# Shaping an antibody interface on a GIY-YIG domain protein

The antibody Fv in this series covered the C-terminal helix and tail of its target, together with neighbouring loops. The target was a GIY-YIG domain-containing protein from candidate-phyla bacteria. All structures and effects described here were computed, and none was measured in an experiment.

Target sequence: MYYVYLLVSLKTKELYIGYTNNLEKRLGAHNTNKSYSTKNKGPWIVVYCEMYKSKEDAKIREHRLKNYGQALNELKKRITGSLSLANLVREEVYKFGT

Starting Fv: VH: QLQLQESGPGLVKPSETLTLTCTVSGGSMSLITGYEVWIRQPPGKGLEWIGQILALNAIVYNPSLKSRVTVSVDTSKNQFSLKLNSVAATDTALYYCARGPRATSKSAKPIWGQGTLVTVSS VL: QSALTQPASVSGSPGQSITISCTGTSSDARLLKYVSWYQQHPGKAPELMIYKVSNRASGVSDRFSGSKSGNTASLTISGLQAEDEADYYCSSVNDDLQGVFGGGTKLTVL

Modelled complex:
């Protein structure tokens, strides 16, 4: 299975679009600064994921999300609750105050 | 009602690995919003934040301990754990696990475990 | 070395008001955005008194108040009482979402 995923940085609130055949391992790399494209911007949380049987279908989807604003904007409209998750996590950290 | 309890050894030899477990009872750990924390306090000294789970795969650590510390989660056992490698006498402390309040909770306080004393000694 | 600096001790007489300061470094823009204050009596776990700079935690007397000005947060205790004698810690979260505690302040009630 091949995955196209969307991350939100808890530090910067930036979005990251990625592709992998091993989602758990790839998320670990993002959150341990072993990925150049997301280095020093962690920690990251997953807010959306799509699965494909075809590697080529997944790569085409990743490309469209990265390069065509309409594709990304339509996705964002479907996941507004998930996109707000980063703010919820940050607010709960501040209530604890460590 | 939600409760936290630390467990682990009270005595660890220098250079060994300290492992502590925090068991959550009276509720489930939230994988979406987790705010489980490890804090320690050397005898007669101040509080030191060790690390915190922000989400299942998003854990942040005290930079001075980062090379030696790992925090992990076992949701099937409703537990989270602290592993501290290569301990020295300066790691002797009272170790607390805690859980922060929800952002939507009015005036709620964090929930702390009772704390467990770990002594590093030959 | 904490990025939050507190005086080692403060003292006051019963009925007085005292203030404990918590000063952050200017290099971390997030450090004092959300400050919490903890009270710790000997042999006890810390207890949250103030969060988000000025909000009192549930059950905390209105004698306790928090404020911030510039790069310094303050905990003020009015009508000082013997049971207020404790250690007090400020805490916050830095730009990397790492927790930070101040070094602590021992309050002595004379």
């Amino acid at each position: 299975m091949y995955y196209v995923y969307l991350l939100v940085s808890l530090k910067t609130k930036e979005l990251y679009i990625g592709y992998t055949n091993n989602l758990e391992k790839r998320l670990g790399a993002h959150n341990t600064n072993k990925s150049y494209s997301t280095k020093n911007k962690g920690p990251w949380i997953v807010v959306y994921c799509e699965m494909y049987k075809s590697k080529e279908d997944a790569k085409i989807r990743e490309h469209r999300l990265k390069n065509y604003g309409q594709a990304l904007n339509e996705l964002k409209k479907r996941i507004t609750g998930s996109l707000s998750l980063a703010n919820l996590v940050r607010e709960e950290v501040y209530k604890f105050g460590t | 009602q939600l409760q936290l309890q630390e467990s682990g050894p009270g005595l660890v030899k220098p250079s060994e690995t300290l492992t502590l477990t925090c068991t959550v009872s009276g509720g489930s750990m939230s994988l979406i919003t987790g705010y489980e924390v490890w804090i320690r306090q050397p005898p007669g000294k101040g509080l030191e934040w060790i690390g915190q789970i922000l989400a299942l795969n998003a854990i942040v650590y005290n930079p001075s301990l980062k090379s030696r510390v790992t925090v992990s989660v076992d949701t099937s056992k409703n537990q989270f754990s602290l592993k501290l490698n290569s301990v020295a006498a300066t790691d002797t402390a009272l170790y607390y696990c805690a859980r922060g309040p929800r952002a939507t909770s009015k005036s709620a306080k964090p929930i702390w475990g009772q704390g467990t004393l770990v002594t590093v000694s030959s | 070395q904490s990025a939050l600096t507190q005086p080692a001790s403060v003292s006051g007489s019963p009925g007085q008001s005292i203030t404990i300061s918590c000063t952050g470094t200017s290099s971390d823009a997030r450090l004092l955005k959300y400050v919490s204050w903890y009270q710790q009596h000997p042999g006890k776990a810390p207890e949250l008194m103030i969060y988000k700079v000025s909000n009192r935690a549930s059950g905390v007397s209105d004698r306790f108040s928090g404020s911030k000005s510039g790069n310094t947060a303050s905990l003020t205790i009015s009508g000082l009482q013997a049971e207020d004698e404790a250690d007090y810690y400020c805490s916050s979260v830095n730009d990397d979402l790492q927790g930070v505690f101040g070094g602590g302040t021992k309050l002595t009630v004379l």

Numbering runs sequentially along each chain and follows no antibody scheme. Binder residues are marked VH or VL, and unmarked residues belong to the target. Each step made one mutation in the template, meaning the best design up to that point.

## The rim of the site and the helix face

Step 1. When N to S at position 57 was put into VH, predicted affinity rose. In CDR-H2, the asparagine had rested against target L27 and made a backbone hydrogen bond to N31, whereas serine only brushed N31 and I45. Elsewhere, VH G34 gained a backbone bond to E92, while VH Y35 and VL R30 lost hydrogen bonds. The shorter side chain may have let the Fv settle more comfortably. This variant became the template.

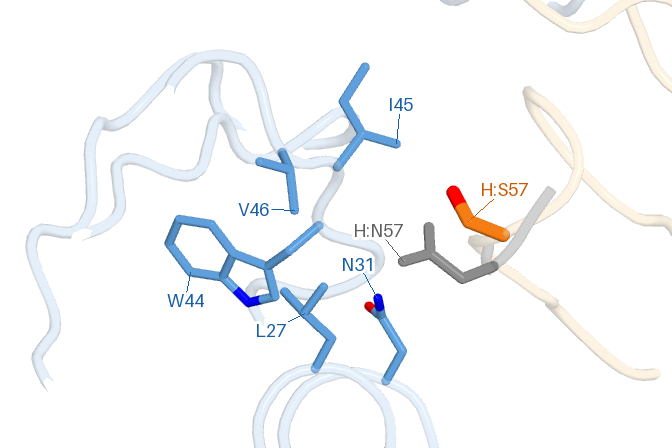
VH N to S at position 57, with the old side chain gray, the new one orange, and target L27, N31, I45 and V46 blue. Only one of the repeated predictions is pictured each time, with dashes for its possible hydrogen bonds; the text follows the consensus of the predictions, so the two can differ.

Step 2. With R to L at position 30 of VL in place, the binder was predicted to fall far below the template. The CDR-L1 arginine had lain against target Y94, close to the like charge of R90. Removing that charge might have seemed helpful, but the variant gave no reliable pose, so its contacts could not explain the drop.

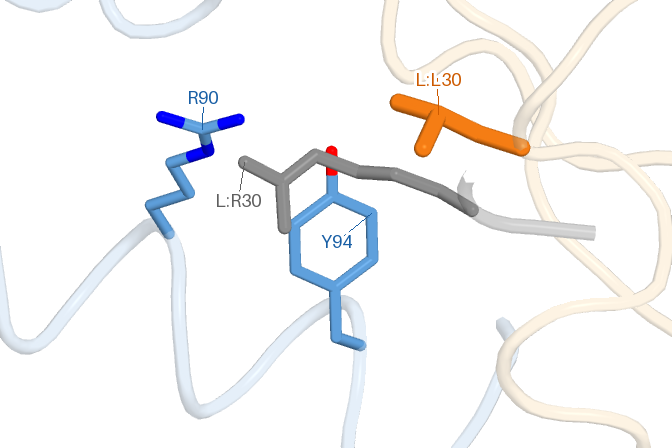
VL R to L at position 30, beside target R90 and Y94.

Step 3. Once D to Q at position 95 of VL was made, modelled recognition deteriorated. The CDR-L3 aspartate had formed a backbone hydrogen bond to target Y94, while glutamine merely grazed K11 and Y94. The pose shifted, and despite new contacts elsewhere, CDR-H1 lost its packing on L85 and L88. Aspartate probably helped to set the binder's orientation.

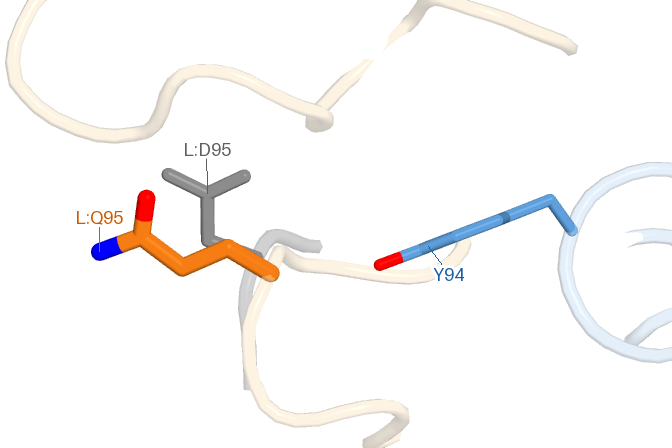
VL D to Q at position 95, beside target Y94.

Step 4. For A to R at position 103 of VH, the affinity prediction was a steep decline from the template. Both residues met target L88 and E92 from CDR-H3 and made a backbone hydrogen bond to E92. The losses lay in CDR-H1, where VH I32, VH T33 and VH G34 gave up contacts with the helix. In this template, the bulky arginine may have disturbed the adjacent loop.

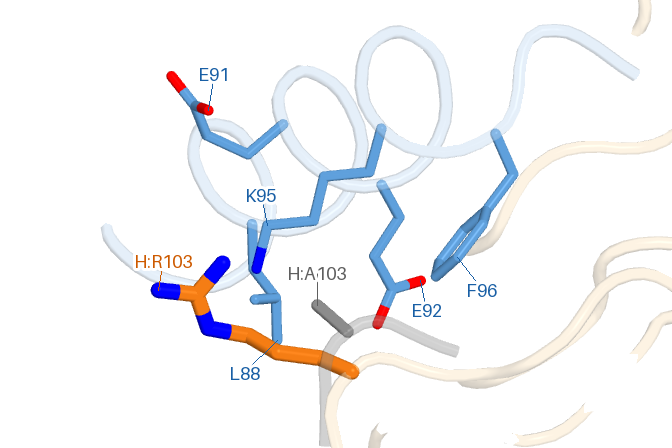
VH A to R at position 103, with target L88, E91, E92 and K95.

## Around the end of the helix

Step 5. Applied to the template, Y to A at position 51 of VL strongly disfavored predicted binding. This framework tyrosine had pressed against target F96. No dependable pose emerged for alanine, so it could only be inferred that a methyl group left too little surface to support the target's aromatic ring.

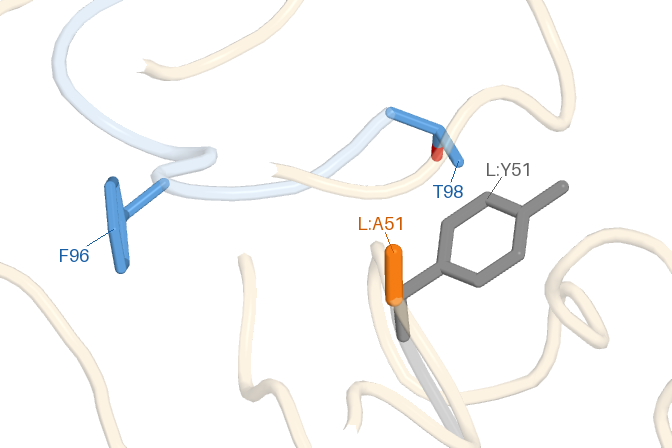
VL Y to A at position 51, near target F96 and T98.

Step 6. When V to Q at position 93 was put into VL, computed affinity fell. The valine had nestled against target V93, Y94 and G97. Glutamine stayed on V93 and hydrogen-bonded to the T98 backbone, but gave up Y94 and G97. The polar bond apparently did not repay the loss of compact, nonpolar packing.

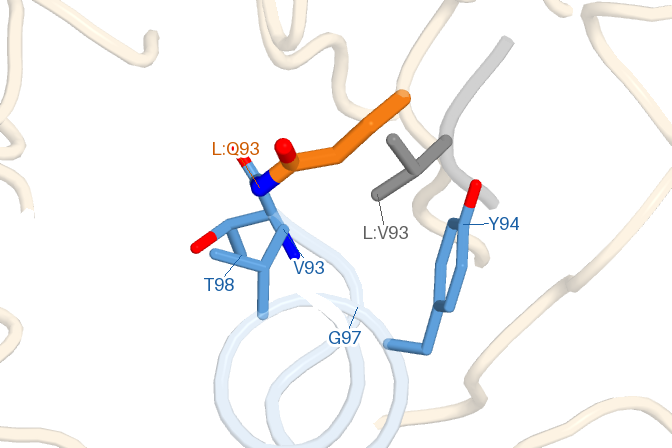
VL V to Q at position 93, among target V93, Y94, G97 and T98.

Step 7. With Y to L at position 35 of VH in place, the binder outperformed the template in the predictions. Tyrosine had contacted target E92, V93 and G97, bonding to the G97 backbone. Leucine kept E92 and V93, reached F96 and made a backbone hydrogen bond to E92. VH V37 also met F96, and VH Q52 bonded to the T98 backbone. The smaller hydrophobic residue seemed to seat the helix end better, and it was carried forward.

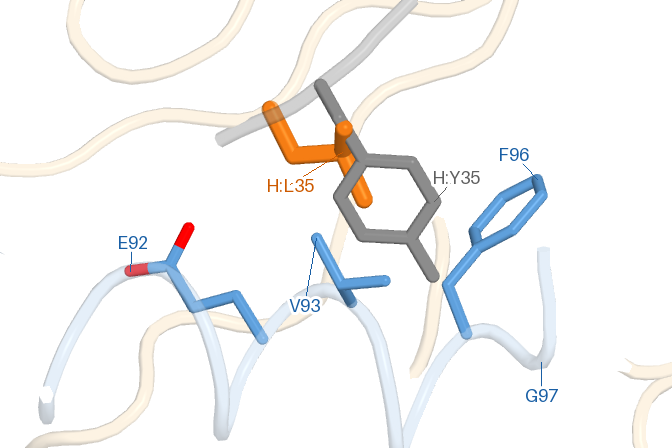
VH Y to L at position 35, among target E92, V93, F96 and G97.

Step 8. Once A to S at position 108 of VH was made, predicted recognition continued essentially unaltered. Either residue made a backbone hydrogen bond to target K95, an interaction that needed no hydroxyl. VH T33 and VH L35 lost hydrogen bonds to E92 at no evident cost. The template kept alanine.

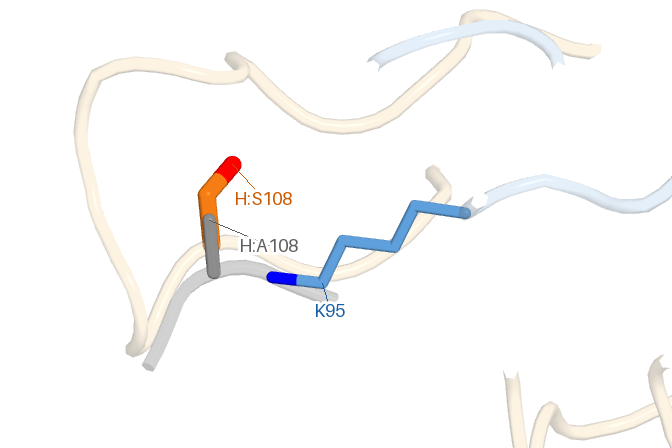
VH A to S at position 108, beside target K95.

Step 9. For G to A at position 34 of VH, the computed result was a large drop in affinity. Both residues scarcely reached target E92, but the hydrogen bonds from VH T33 to E92 and from VH Q52 to the T98 backbone disappeared. Glycine tolerates tight spaces and unusual backbone angles, so even an added methyl may have distorted CDR-H1.

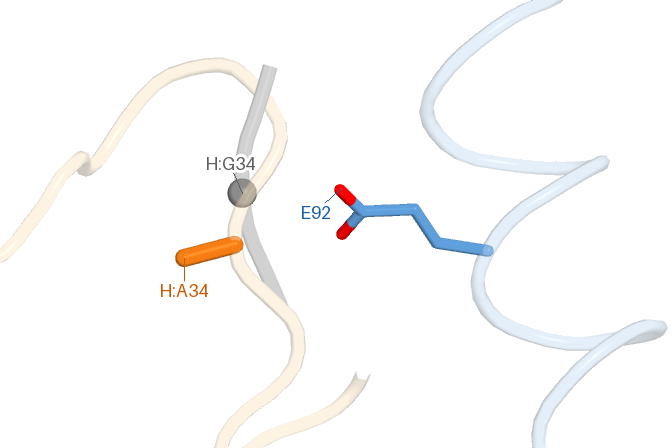
VH G to A at position 34, near target E92.

Step 10. Applied to the template, A to N at position 103 of VH was roughly neutral for predicted binding. Alanine had touched target L88 and E92, with a backbone bond to the latter. Asparagine held no lasting contact, and VH T33 also let go of the helix. The contacts did not explain why this cost so little. Alanine stayed.

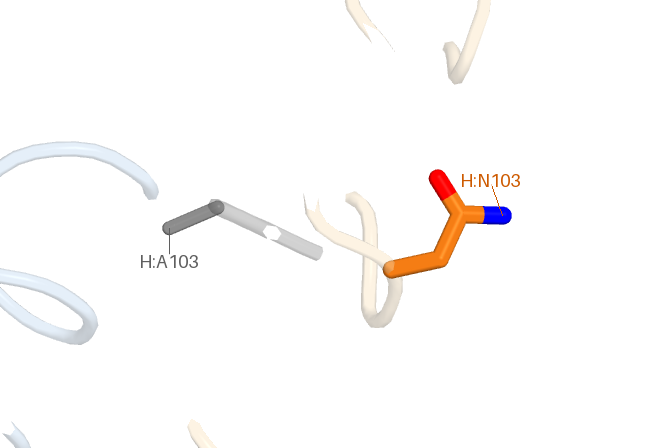
VH A to N at position 103, with the old binder laid onto the new pose.

## The VL side and neighbouring CDR-H3

Step 11. When L to F at position 97 was put into VL, predicted affinity rose. Leucine had covered target L10 and P43. Phenylalanine retained both and extended to R90 and V93, so its broad ring plausibly helped by bridging the loops and the helix. VH Q52 gained a hydrogen bond to T98 and VH S57 one to the V46 backbone, although VH A103 lost its bond to E92. The mutation joined the template.

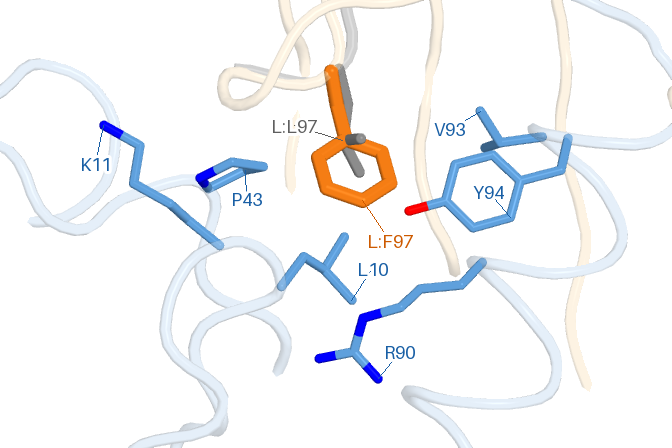
VL L to F at position 97, among target L10, P43, R90 and V93.

Step 12. With S to L at position 36 of VL in place, the binder was predicted to underperform the template. Serine had only skimmed target Y94 through G97. Leucine pressed on K95, F96 and G97, but VH P101 lost its contact with F96. The added bulk may have crowded the space that held this ring.

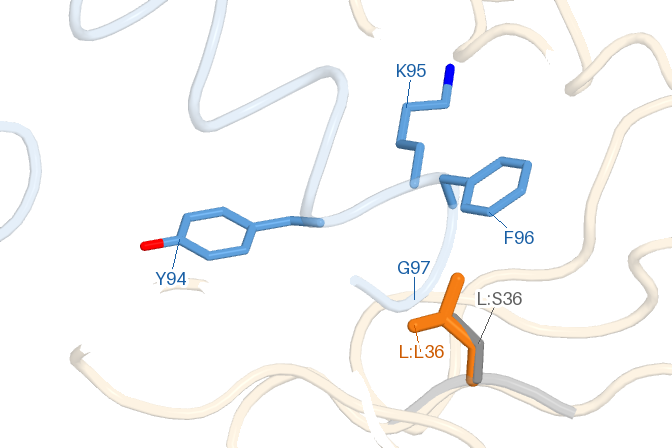
VL S to L at position 36, with target Y94, K95, F96 and G97.

Step 13. Once A to S at position 108 of VH was made in the newer template, modelled recognition stayed about the same. The backbone bond to target K95 persisted, again suggesting that the main chain did the work. New hydrogen bonds from VH A103 and VL S36 brought no clear benefit, and serine was not adopted.

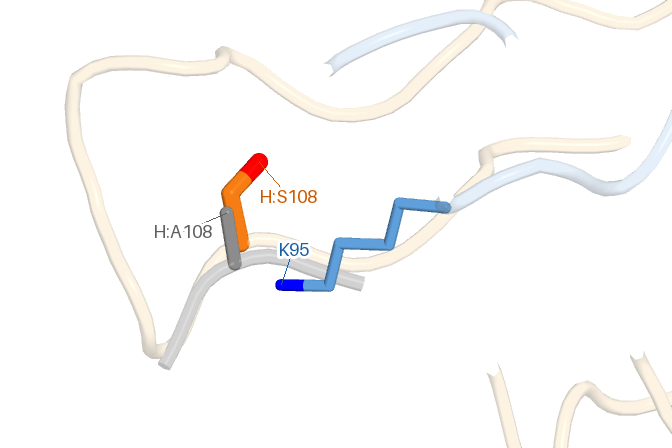
VH A to S at position 108, next to target K95.

Step 14. For S to G at position 92 of VL, the affinity prediction showed no real departure from the template. This residue and target G97 were hydrogen-bonded backbone to backbone, a link that glycine preserved. The serine side chain therefore appeared dispensable, though the template retained it.

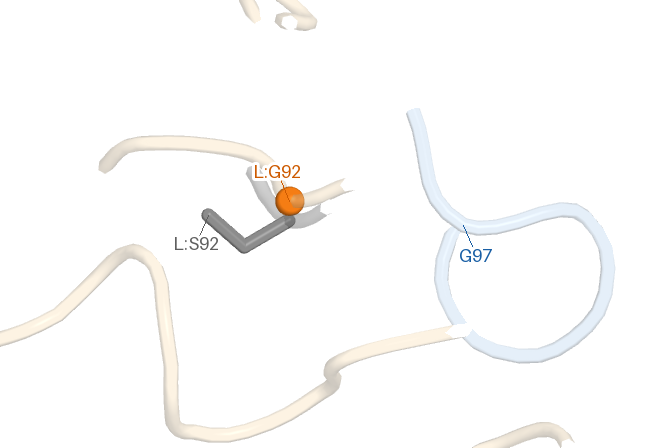
VL S to G at position 92, beside target G97.

## The VH side, from strand to helix

Step 15. Applied to the template, A to G at position 55 of VH favored predicted binding. Alanine had sat against target I45 and L85, whereas glycine hardly touched L85 and V89. Nearby, VH S57 gained packing on V46, and farther away VL S36 bonded to the K95 backbone. Extra room or flexibility may have let CDR-H2 lie better along the strand. Glycine was carried forward.

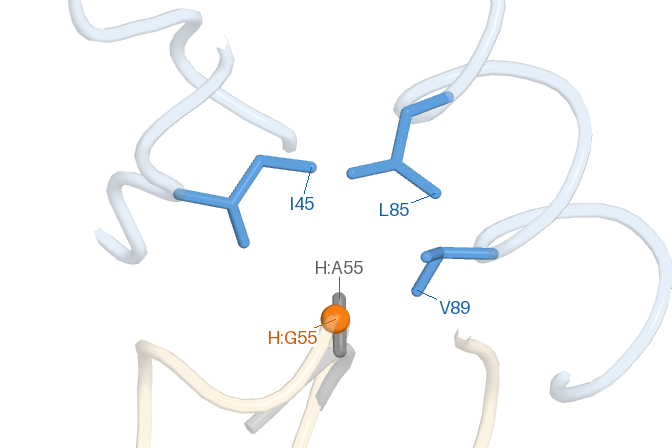
VH A to G at position 55, near target I45, L85 and V89.

Step 16. When L to Q at position 54 was put into VH, computed affinity fell. Leucine had occupied a hydrophobic patch formed by target L10, P43 and V89. Glutamine kept L10 and reached V93 but left P43 and V89, and VH S57 lost its packing on V46. A polar amide was probably a poor partner for this oily surface.

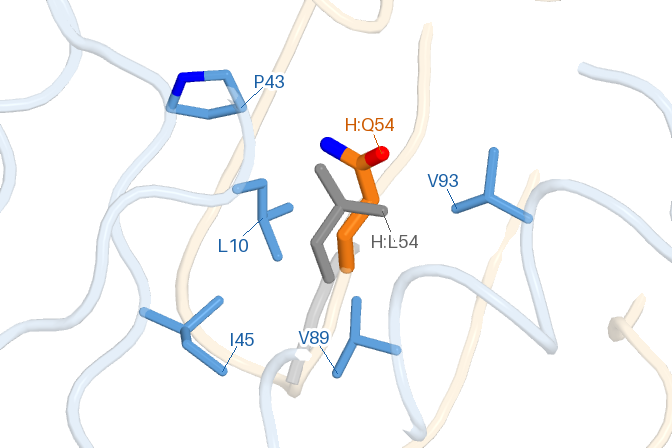
VH L to Q at position 54, among target L10, P43, V89 and V93.

Step 17. With A to G at position 58 of VH in place, the binder ranked below the template in predicted binding. Alanine had lightly touched target N31, P43, W44 and I45. Glycine no longer reached P43, and hydrogen bonds from VH Q52 to T98 and from VL S36 to K95 were lost. Here the methyl may have steadied the loop, since such faint contacts explained little.

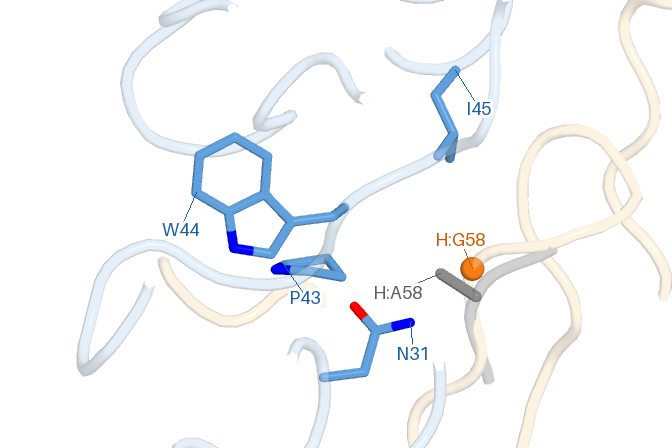
VH A to G at position 58, near target N31, P43, W44 and I45.

Step 18. Once A to R at position 103 of VH was made in the current template, predicted recognition continued much as before. Both residues leaned on target L88, and VH P101 gained contact with E92. Unlike in step 4, no CDR-H1 contacts were lost, which suggested that the cost of arginine depended on its surroundings. Alanine was retained.

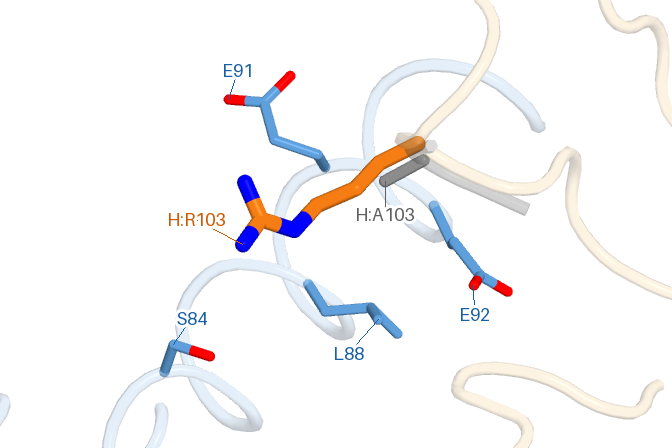
VH A to R at position 103, with target S84, L88, E91 and E92.

## The whole interface

The best variant was the template from step 15, which ranked far above the start and had a confidently predicted interface. It combined Y to L at position 35, A to G at position 55 and N to S at position 57 in VH with L to F at position 97 in VL.

Final Fv: VH: QLQLQESGPGLVKPSETLTLTCTVSGGSMSLITGLEVWIRQPPGKGLEWIGQILGLSAIVYNPSLKSRVTVSVDTSKNQFSLKLNSVAATDTALYYCARGPRATSKSAKPIWGQGTLVTVSS VL: QSALTQPASVSGSPGQSITISCTGTSSDARLLKYVSWYQQHPGKAPELMIYKVSNRASGVSDRFSGSKSGNTASLTISGLQAEDEADYYCSSVNDDFQGVFGGGTKLTVL

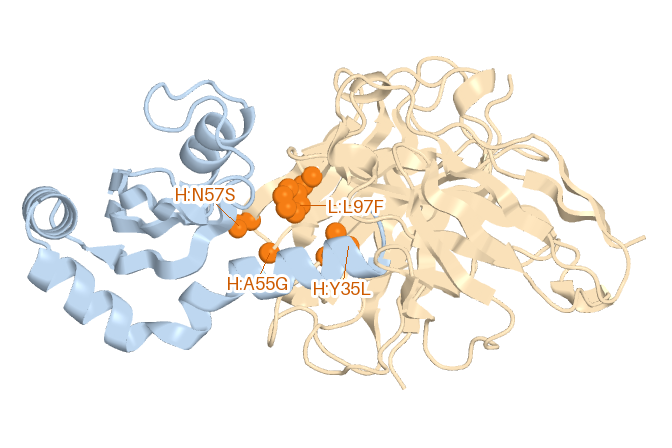
The final complex, with the target pale blue, the binder pale orange and the side chains that differ from the start as orange spheres.

The predictions favored a hydrophobic enclosure for target F96, lined by VH L35 together with VH V37, VH I39, VH P101 and VH W112, among others. Leucine suited VH position 35 better than tyrosine. Nearby, they preferred tyrosine to alanine at VL position 51, nonpolar valine at VL position 93 and small serine at VL position 36. Hydrogen bonds secured the target backbone from K95 to T98, and the model showed salt bridges from VH R102 to E92, VL K52 to E91 and VL D96 to K11.

On the patch around target L10 and P43, the predictions favored leucine at VH position 54 and an aromatic ring at VL position 97. Small residues suited the VH loops, but the choice was specific: glycine at positions 34 and 55, serine at 57 and alanine at 58. VH position 108 and VL position 92, which bonded through their backbones, tolerated the small swaps tried.

The changes predicted to weaken binding included glutamine on the hydrophobic patches, added bulk at VH position 34 or VL position 36, and the replacements tried for VL R30 and VL D95. Larger residues at VH position 103 offered no predicted gain, and arginine there ranged from harmless to very costly depending on the template.